Target, a YCII-related domain-containing protein: MTQYLLAVHHSEDDETPSPDEMQKAYRQVDEFNKELQASGAWVFAGGLHPPSSATVVRSQGGDVLTTDGPFAETKEQLGGFWIIEVADLDAALSWAGKASAACMGPVEVRPFQEEPDA

Starting minibinder: SLSKEELFERLFKELKYIRKNGLSEEDAKEIIYDAYFEFKDDKKKSKLTADIMIKEFYENYYDKMEDEGDEEFNNKIIAKLLYPFYFVFLFQ

This is the structural model for those sequences.
């Protein structure tokens, strides 16, 4: 079993969904979450506050520096994600297809690295 | 208590009210805090959400809205504001 990140990004270039479209996505994702949980593949999921709430912290030569805003100022920013545990990449891509249909947007799939041997 | 759908509708209404009446940031935060608290009985999450949403609203969206403008235009501005927060509402 391997864990996978299923990430949803929001883009400044995307047309903003209507209120009705947002409500539809809410219902579809809620149903998807229930299906994912019932399958036993659910590990964690969360939505993130806007990138304006981000802070970058760097430690340089004993000093700690903080900068407001996201790590990279790009048009696409992480909005939310699932962490799932499944047998292989094919299983993860199957769930990601359902997630993408539910949220009506692209879903990035990335495997977690295995922990190193002790 | 509010459902997730009722919260979304409530936030749309309250943000228009805040802009129309020229409320202070402090008063606006209290209104959004109360709406979110009715949805999620959690003081810390309600305060965090209200603080972030109102800061974003006043910094980037408030001045783009029009007092006597097209209601559809103002609704699009609010939708742009609320869209990133919608991800918070989508996940358990």
């Amino acid at each position: 079993m391997t864990q996978y990140l299923l990430a949803v990004h929001h883009s400044e270039d995307d047309e903003t969904p209507s209120p009705d479209e947002m409500q539809k996505a809410y219902r579809q994702v809620d149903e998807f979450n229930k299906e994912l949980q019932a399958s036993g593949a659910w590990v964690f999921a969360g939505g993130l506050h806007p990138p304006s709430s981000a802070t970058v912290v760097r430690s340089q030569g004993g000093d700690v520096l903080t900068t407001d805003g996201p790590f990279a100022e790009t048009k696409e920013q992480l909005g939310g994600f699932w962490i799932i545990e499944v047998a292989d990449l094919d299983a993860a891509l199957s769930w990601a297809g359902k997630a993408s249909a539910a949220c009506m947007g692209p879903v990035e799939v990335r495997p977690f690295q295995e922990e190193p041997d002790a | 208590s509010l459902s997730k759908e009722e919260l979304f509708e409530r936030l749309f209404k309250e943000l228009k009210y805040i802009r129309k009446n020229g409320l202070s940031e402090e008063d606006a935060k209290e209104i959004i805090y109360d709406a979110y608290f009715e949805f999620k009985d959690d003081k810390k999450k309600s305060k965090l959400t209200a603080d972030i949403m109102i800061k974003e609203f006043y910094e980037n969206y408030y001045d783009k809205m029009e007092d006597e403008g097209d209601e559809e235009f103002n609704n699009k501005i609010i939708a742009k504001l609320l869209y990133p927060f919608y991800f918070v509402f989508l996940f358990q």

All structures and binding effects described here are computed predictions, and nothing was measured.

## Trial 1: Positions 12, 80 and 85

The starting design, serving as the parent (the best design so far), received Phe12→Met in helix 1 and Lys80→Arg and Phe85→Leu in helix 4. Phe12 had touched the target's Pro19, Lys80 its Thr16, and Phe85 its His49 and Pro50.

The modelled interaction was essentially unchanged, and the parent was kept. Arg80 added a hydrogen bond to Thr16, while Met12 and Leu85 made no steady contact. Either the gain offset the losses or these contacts mattered little.

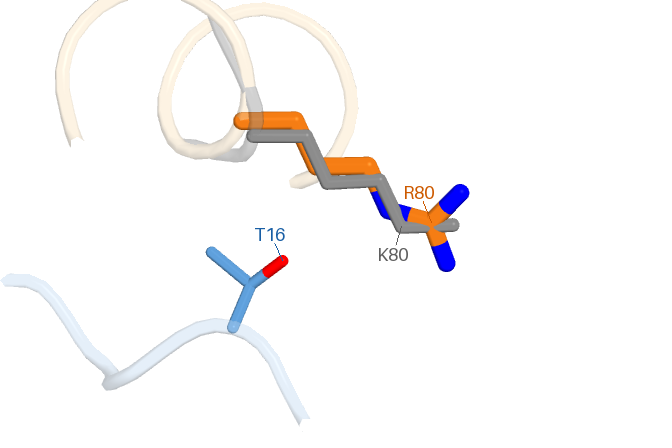
Lys80→Arg beside the target's Thr16, with the old side chain gray, the new one orange and the target blue. These views use one predicted model apiece and draw its polar contacts as dashes; the discussion ignores those that don't recur across predictions.

## Trial 2: Positions 49 and 83

Thr49→Ile, in binder helix 3, was paired with Tyr83→Phe in helix 4. The threonine had rested against the target's His49, and the tyrosine against its His10, Pro17 and Met22.

This variant underperformed in silico and was dropped. It could not be placed reliably on the target, so its contacts offered no explanation. Both changes removed a hydroxyl, but their effects could not be separated here.

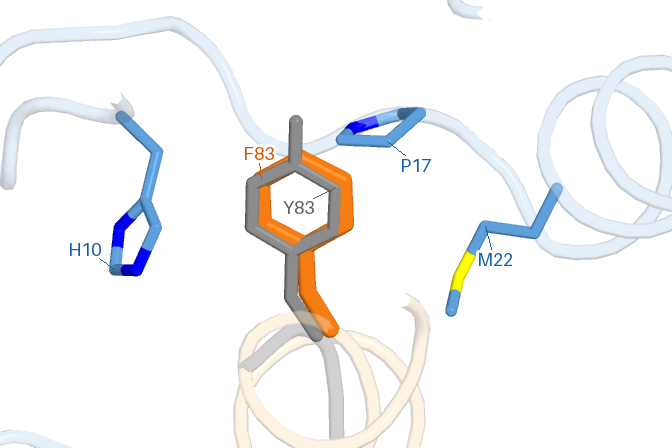
Tyr83→Phe with the target's His10, Pro17 and Met22.

## Trial 3: Positions 49, 86 and 88

Thr49→Ile returned, now with Tyr86→Phe and Val88→Leu in helix 4. Binder Thr49 and Val88 both touched the target's His49. Tyr86 lay along a target helix at Met22, Ala25 and Tyr26, hydrogen-bonding to the backbone of Met22 and Tyr26.

In silico the variant matched the parent, which stayed. Ile49 still touched His49, Leu88 extended to the target's Gly47 and Leu48, and Phe86 kept the packing without the hydrogen bonds. The hydroxyl at 86 thus seemed dispensable, and the tolerance of Ile49 cast suspicion on Tyr83→Phe in trial 2.

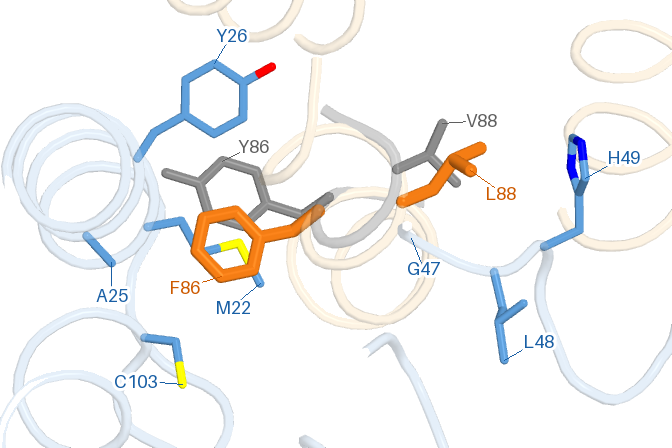
Tyr86→Phe and Val88→Leu with target residues including Met22, Tyr26, Gly47 and His49.

## Trial 4: Positions 86, 87 and 90

Helix 4 took three changes: Tyr86→Met, Phe87→Tyr and Leu90→Trp. Tyr86 and Leu90 flanked the target's Tyr26, with Leu90 also touching its Val29. Phe87 sat on the target's strands at Val8, His10 and Gly79.

The modelled interaction became much stronger, and this design became the parent. Met86 packed against Met22 and Tyr26, and Tyr87 kept the strand contacts. Trp90 retained leucine's partners, reached the target's Cys103 and made a backbone hydrogen bond to its Asn33. The large indole plausibly filled hydrophobic space that leucine left open, though this trial alone could not apportion the credit.

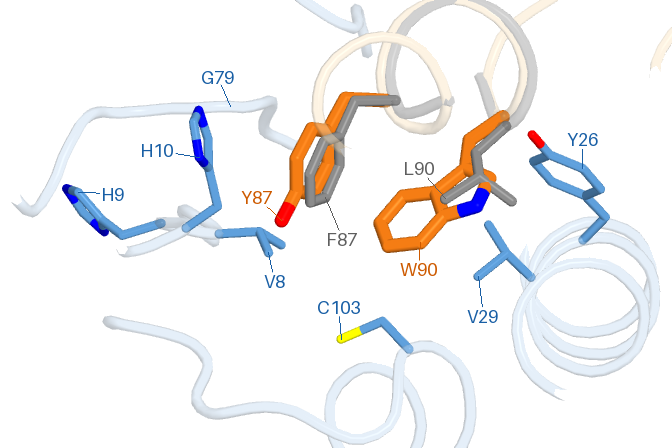
Phe87→Tyr and Leu90→Trp among target residues including Val8, His10, Tyr26, Val29 and Cys103.

## Trial 5: Positions 8 and 88

Phe8→Tyr was combined with Val88→Leu. From binder helix 1, Phe8 covered the target's Pro19, Met22, Gln23 and Tyr26, while Val88 touched its His49.

The pair weakened the modelled interaction and was discarded. Both new residues kept the same partners, and binder Tyr83 even gained a hydrogen bond to the target's Asp14, so the contacts did not account for the decline. Since Leu88 had been tolerated earlier, the added hydroxyl at position 8 was the likelier cause.

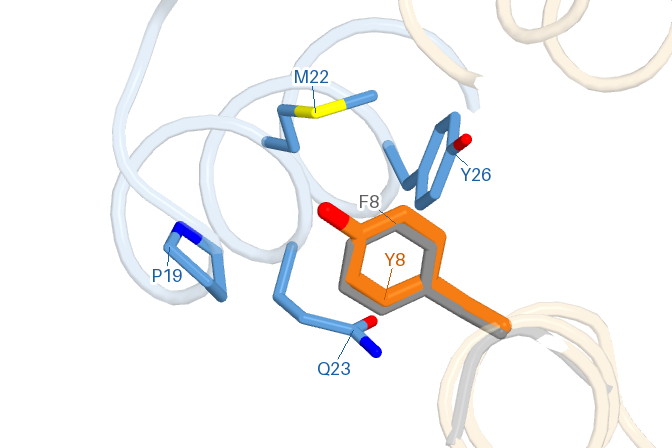
Phe8→Tyr with the target's Pro19, Met22, Gln23 and Tyr26.

## Trial 6: Positions 56, 86 and 90

The changes were Glu56→His in helix 3, and Met86→Ile and Trp90→Ile in helix 4. Glu56 had hydrogen-bonded to the target's Ser52. Met86 and Trp90 together covered its Met22, Tyr26, Val29 and Cys103.

The design underperformed badly in silico and was set aside, with no dependable binding geometry emerging. Isoleucine is short and branches close to the backbone, so it may have lacked the reach of methionine and tryptophan. Replacing Glu56 could also have contributed.

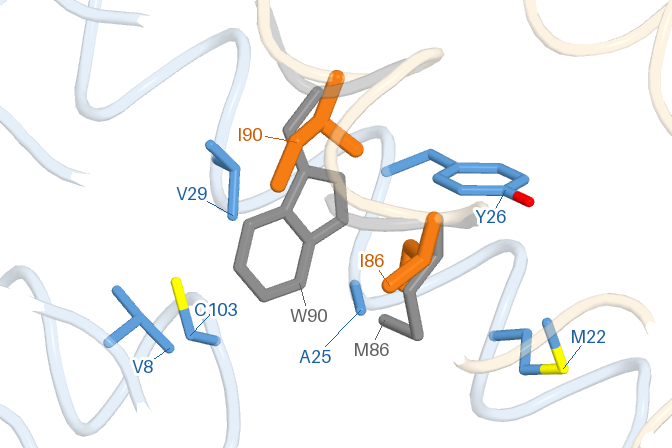
Trp90→Ile and Met86→Ile with target residues including Met22, Tyr26, Val29 and Cys103.

## Trial 7: Positions 8, 12 and 48

Phe8→Tyr was tried again, alongside Phe12→Val and Leu48→Met. The two phenylalanines shared the target's Pro19, with Phe8 also on Met22, Gln23 and Tyr26. Leu48, in binder helix 3, touched the target's His49.

A much weaker modelled interaction left the parent in place. Tyr8 held only Pro19 and Met22, Val12 had no lasting contact, and Met48 just grazed His49. Binder Lys4 also lost its salt bridge to the target's Asp30, and Glu5 its backbone hydrogen bond to Gln23, suggesting that helix 1 had loosened as a whole.

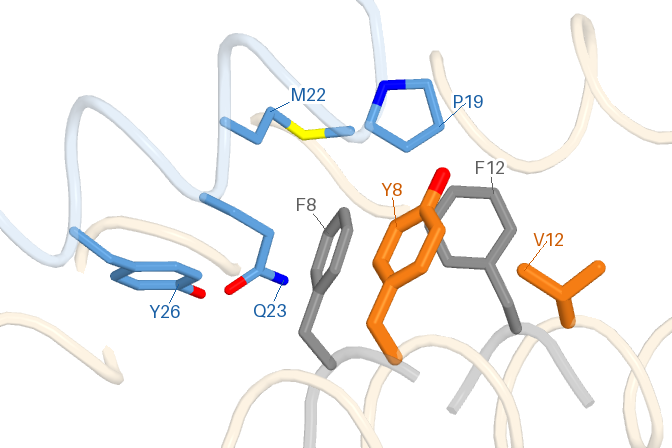
Phe8→Tyr and Phe12→Val with the target's Pro19, Met22, Gln23 and Tyr26.

## Trial 8: Positions 9 and 84

Glu9→Thr altered a helix 1 residue that only brushed the target's Gln23. Pro84→Gly altered a helix 4 residue that packed against its His10 and Pro50.

The variant underperformed the parent in silico and was not kept. Thr9 made no steady contact, and Gly84 scarcely met proline's former partners. Glycine has no side chain to pack and makes a backbone more flexible, which may have unsettled this stretch of helix 4.

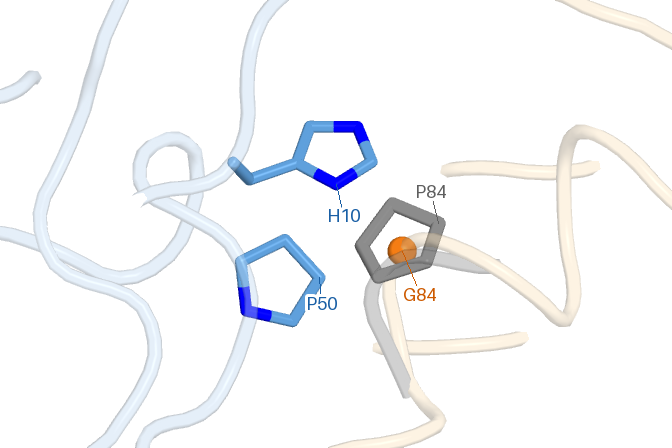
Pro84→Gly between the target's His10 and Pro50.

## Trial 9: Positions 5 and 85

This trial joined Glu5→Gln to Phe85→Tyr. Binder Glu5 packed against the target's Gln23 and made a backbone hydrogen bond to it, while Phe85 touched its Pro50.

The modelled interaction got weaker, so neither change was retained. Both residues preserved their contacts, although binder Thr49 lost touch with the target's His49. Removing the negative charge may have mattered, since Glu5 had formed a salt bridge with the target's Arg27 in the starting design, but the cause remained uncertain.

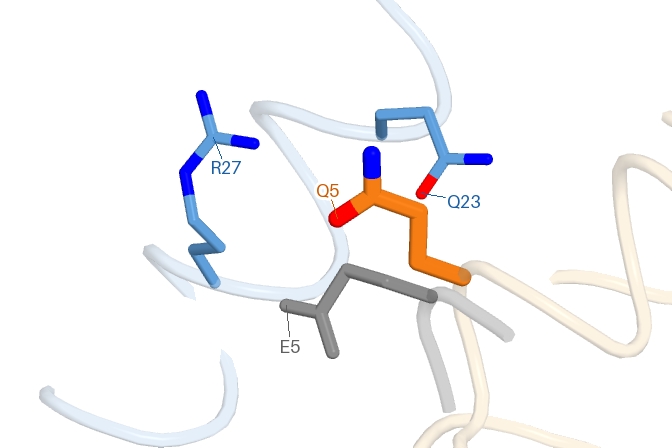
Glu5→Gln near the target's Gln23 and Arg27.

## Trial 10: Positions 4, 56 and 87

Lys4→Arg, Glu56→Ala and Tyr87→Asp were made together. Binder Lys4 formed a salt bridge with the target's Asp30, Glu56 hydrogen-bonded to its Ser52, and Tyr87 lay on its Val8, His10 and Gly79.

In silico the result fell far below the parent and was rejected. Arg4 kept the salt bridge, but Ala56 lost contact. Asp87 hydrogen-bonded to His10 while abandoning Val8 and Gly79, and binder residues 88 to 90 each lost a packing contact. A small charged group was probably a poor substitute for a ring on this largely nonpolar surface.

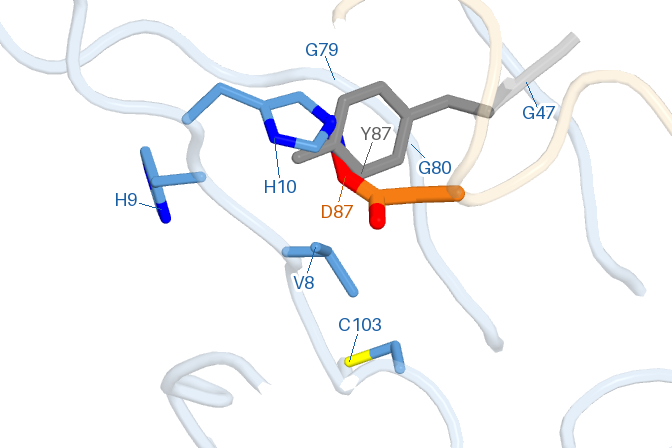
Tyr87→Asp with target residues including Val8, His10 and Gly79.

## Trial 11: Position 90

Trp90→Phe was tested alone. The binder's tryptophan had packed against the target's Tyr26, Val29 and Cys103 and made a backbone hydrogen bond to Asn33.

With phenylalanine the modelled interaction was weaker, and tryptophan stayed. Phe90 kept all those contacts and added the target's Ala25. Having more partners evidently did not guarantee a better fit, and the larger indole probably filled the site more completely.

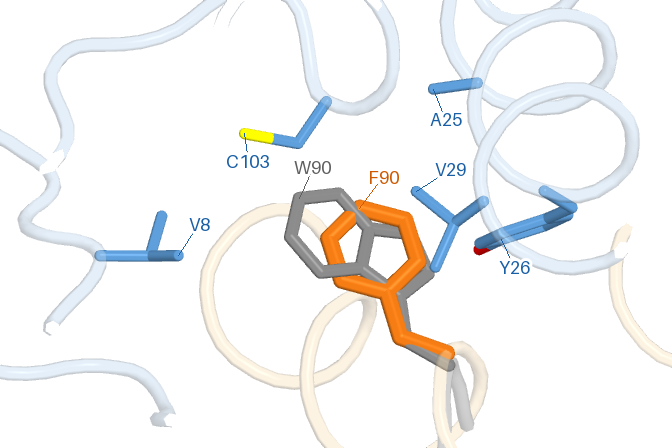
Trp90→Phe with the target's Val8, Ala25, Tyr26, Val29 and Cys103.

## Trial 12: Positions 44 and 90

Trp90→Leu restored the starting residue at the site formed by the target's Tyr26, Val29 and Cys103. It came with Lys44→Asp, at a helix 3 position that had no steady target contact.

This design underperformed in silico, and the parent remained. Asp44 stayed clear of the target. Leu90 touched Ala25, Tyr26 and Val29 but lost Cys103 and the hydrogen bond to Asn33. Together with trial 11, this suggested that Trp90 supplied at least part of the gain in trial 4.

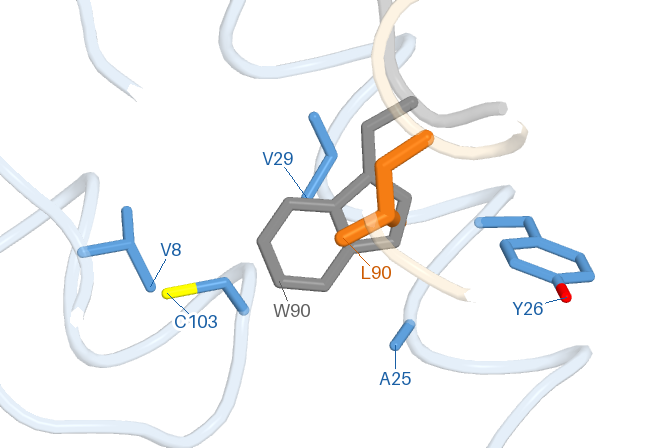
Trp90→Leu with the target's Val8, Ala25, Tyr26, Val29 and Cys103.

## Trial 13: Positions 8 and 84

Phe8→His was paired with Pro84→Arg. Binder Phe8 had spanned the target helix from Pro19 to Tyr26, and Pro84 had packed against the target's His10 and Pro50.

The variant outperformed the parent in silico and replaced it. His8 packed against Met22 and Tyr26 and hydrogen-bonded to the latter, which Tyr8 had not done. Arg84 only skimmed the target's His10, Pro50 and Pro51, while binder Tyr83 gained contacts with its Asp14 and Met22. The new hydrogen bond may have helped, as may arginine's preference for helices, which exceeds that of proline or glycine. Neither change was tested alone.

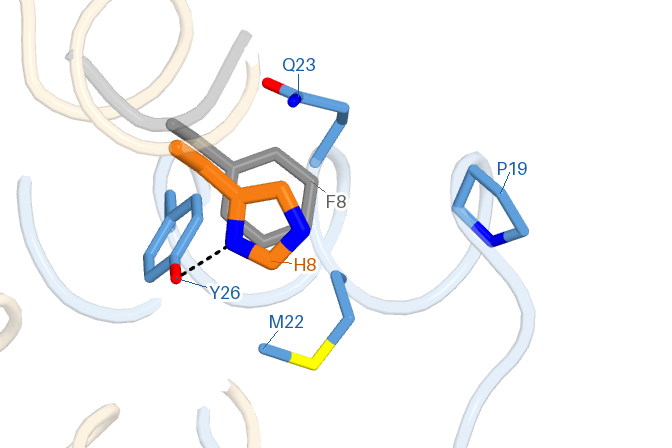
Phe8→His with the target's Pro19, Met22, Gln23 and Tyr26.

## Trial 14: Position 79

The single change Ala79→Asn lengthened a helix 4 side chain that had hardly reached the target's Thr16.

The modelled interaction grew stronger, making this the new parent. Asn79 packed against the target's Met22. Binder Tyr83 traded the target's Asp14 for Thr16, and Tyr87 shifted its hydrogen bond from the backbone of the target's His9 to His10. The extra reach, with a polar tip suited to the interface edge, may have seated helix 4 better.

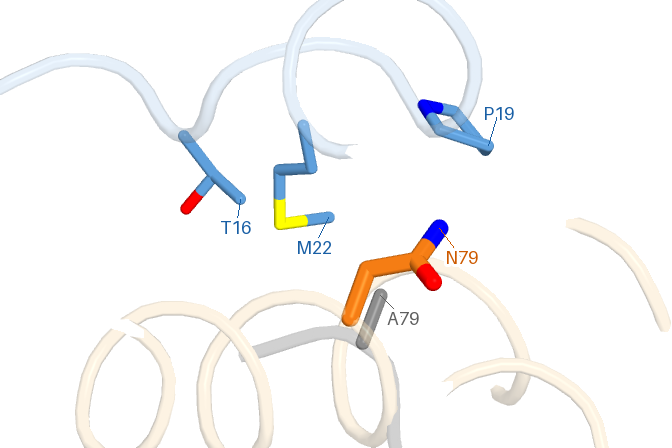
Ala79→Asn with the target's Thr16, Pro19 and Met22.

## Trial 15: Position 91

Phe91→Trp enlarged the binder's second-to-last residue, whose ring lay on the target's strands at Ala45, Gly46, Gly47 and Trp82.

It underperformed by a wide margin in silico and was dropped. Trp91 kept those partners and added the target's Gly80, while binder Arg84 lost its contact with Pro50. The contacts hardly explained so large a decline, but the bulkier ring may have fitted poorly and displaced the helix.

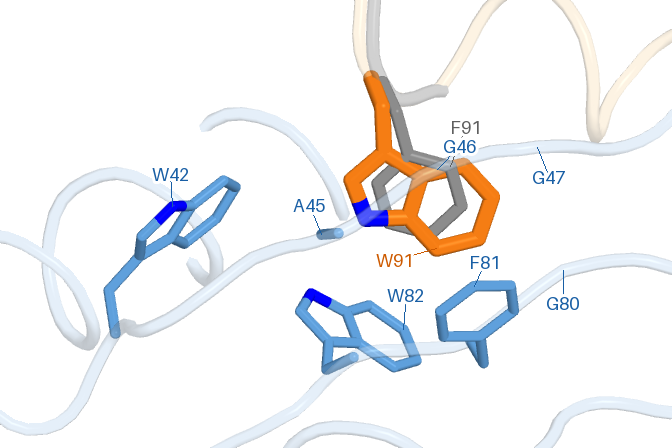
Phe91→Trp with target residues including Ala45, Gly46, Gly47, Gly80 and Trp82.

## Trial 16: Position 91

Phe91→Asn put a small polar side chain in place of the ring covering the target's Ala45 to Gly47 and Trp82.

The modelled interaction weakened sharply, and Phe91 was retained. Asn91 left that patch and only brushed the target's Trp42, while binder residues 79, 83 and 84 each lost a contact. Glycines leave a strand's backbone exposed as a flat surface, which apparently suited a phenyl ring better than either an amide or a larger indole.

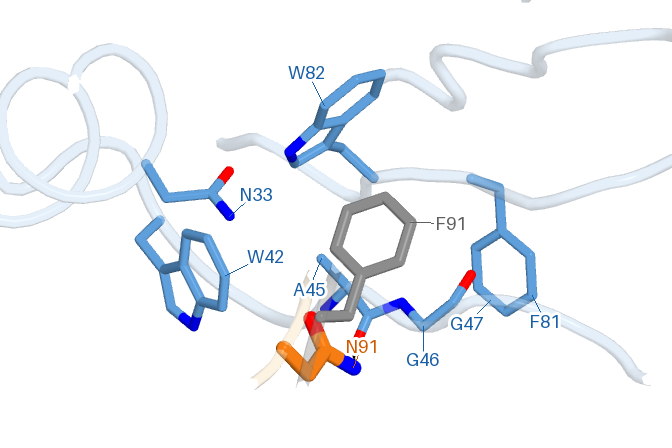
Phe91→Asn with target residues including Trp42, Ala45, Gly46, Gly47 and Trp82.

## Trial 17: Positions 52, 79 and 89

Ile52→Val in helix 3 accompanied Asn79→Leu and Phe89→Leu in helix 4. Ile52 had touched the target's His49 and Ser53, Asn79 its Met22, and Phe89 its Tyr26.

The combination underperformed in silico and was not adopted. Val52 and Leu89 kept their partners with smaller side chains, while Leu79 moved from Met22 to the target's Pro19. Binder Lys4 lost its packing against Tyr26, and His8 its hydrogen bond to that residue. A looser hold around Met22 and Tyr26 was a plausible cause.

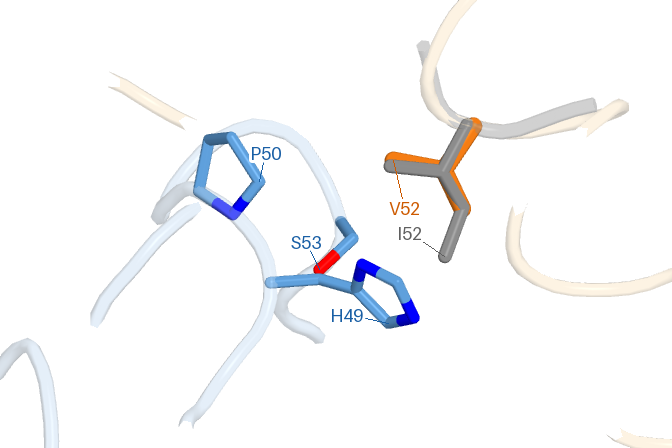
Ile52→Val with the target's His49, Pro50 and Ser53.

## The best design and what the predictions favor

The best design came from trial 14 and carried Phe8→His, Ala79→Asn, Pro84→Arg, Tyr86→Met, Phe87→Tyr and Leu90→Trp. It far outperformed the starting design in silico, with a confidently predicted interface.

Its sequence: SLSKEELHERLFKELKYIRKNGLSEEDAKEIIYDAYFEFKDDKKKSKLTADIMIKEFYENYYDKMEDEGDEEFNNKIINKLLYRFMYVFWFQ

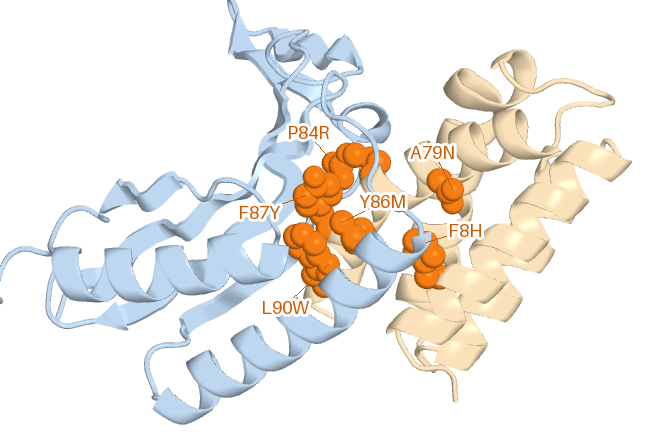
The final complex, with the target pale blue, the binder pale orange and the side chains that differ from the start as orange spheres.

Binder helix 4 carried most of the interface. The predictions favored tryptophan at 90, against the target's Tyr26, Val29 and Cys103, and phenylalanine at 91, on its glycine-rich strand surface. Asparagine at 79 beat alanine, reaching the target's Met22. Less certainly, because the changes came in groups, they favored tyrosines at 83 and 87 around the target's His10, methionine at 86 and arginine at 84.

At the edges, the favored design used His8 to hydrogen-bond to the target's Tyr26, Lys4 to pair with its Asp30, and Glu56 to bond to its Ser52. Binder Leu48, Thr49, Ile52 and Val88 surrounded the target's His49.

The predictions argued most directly against shrinking position 90 and against tryptophan or asparagine at 91. Aspartate at 87, glycine at 84 and tyrosine at 8 appeared only in combinations that underperformed. Overall, this target favored rings of the right size at each central site over simply adding bulk or contacts.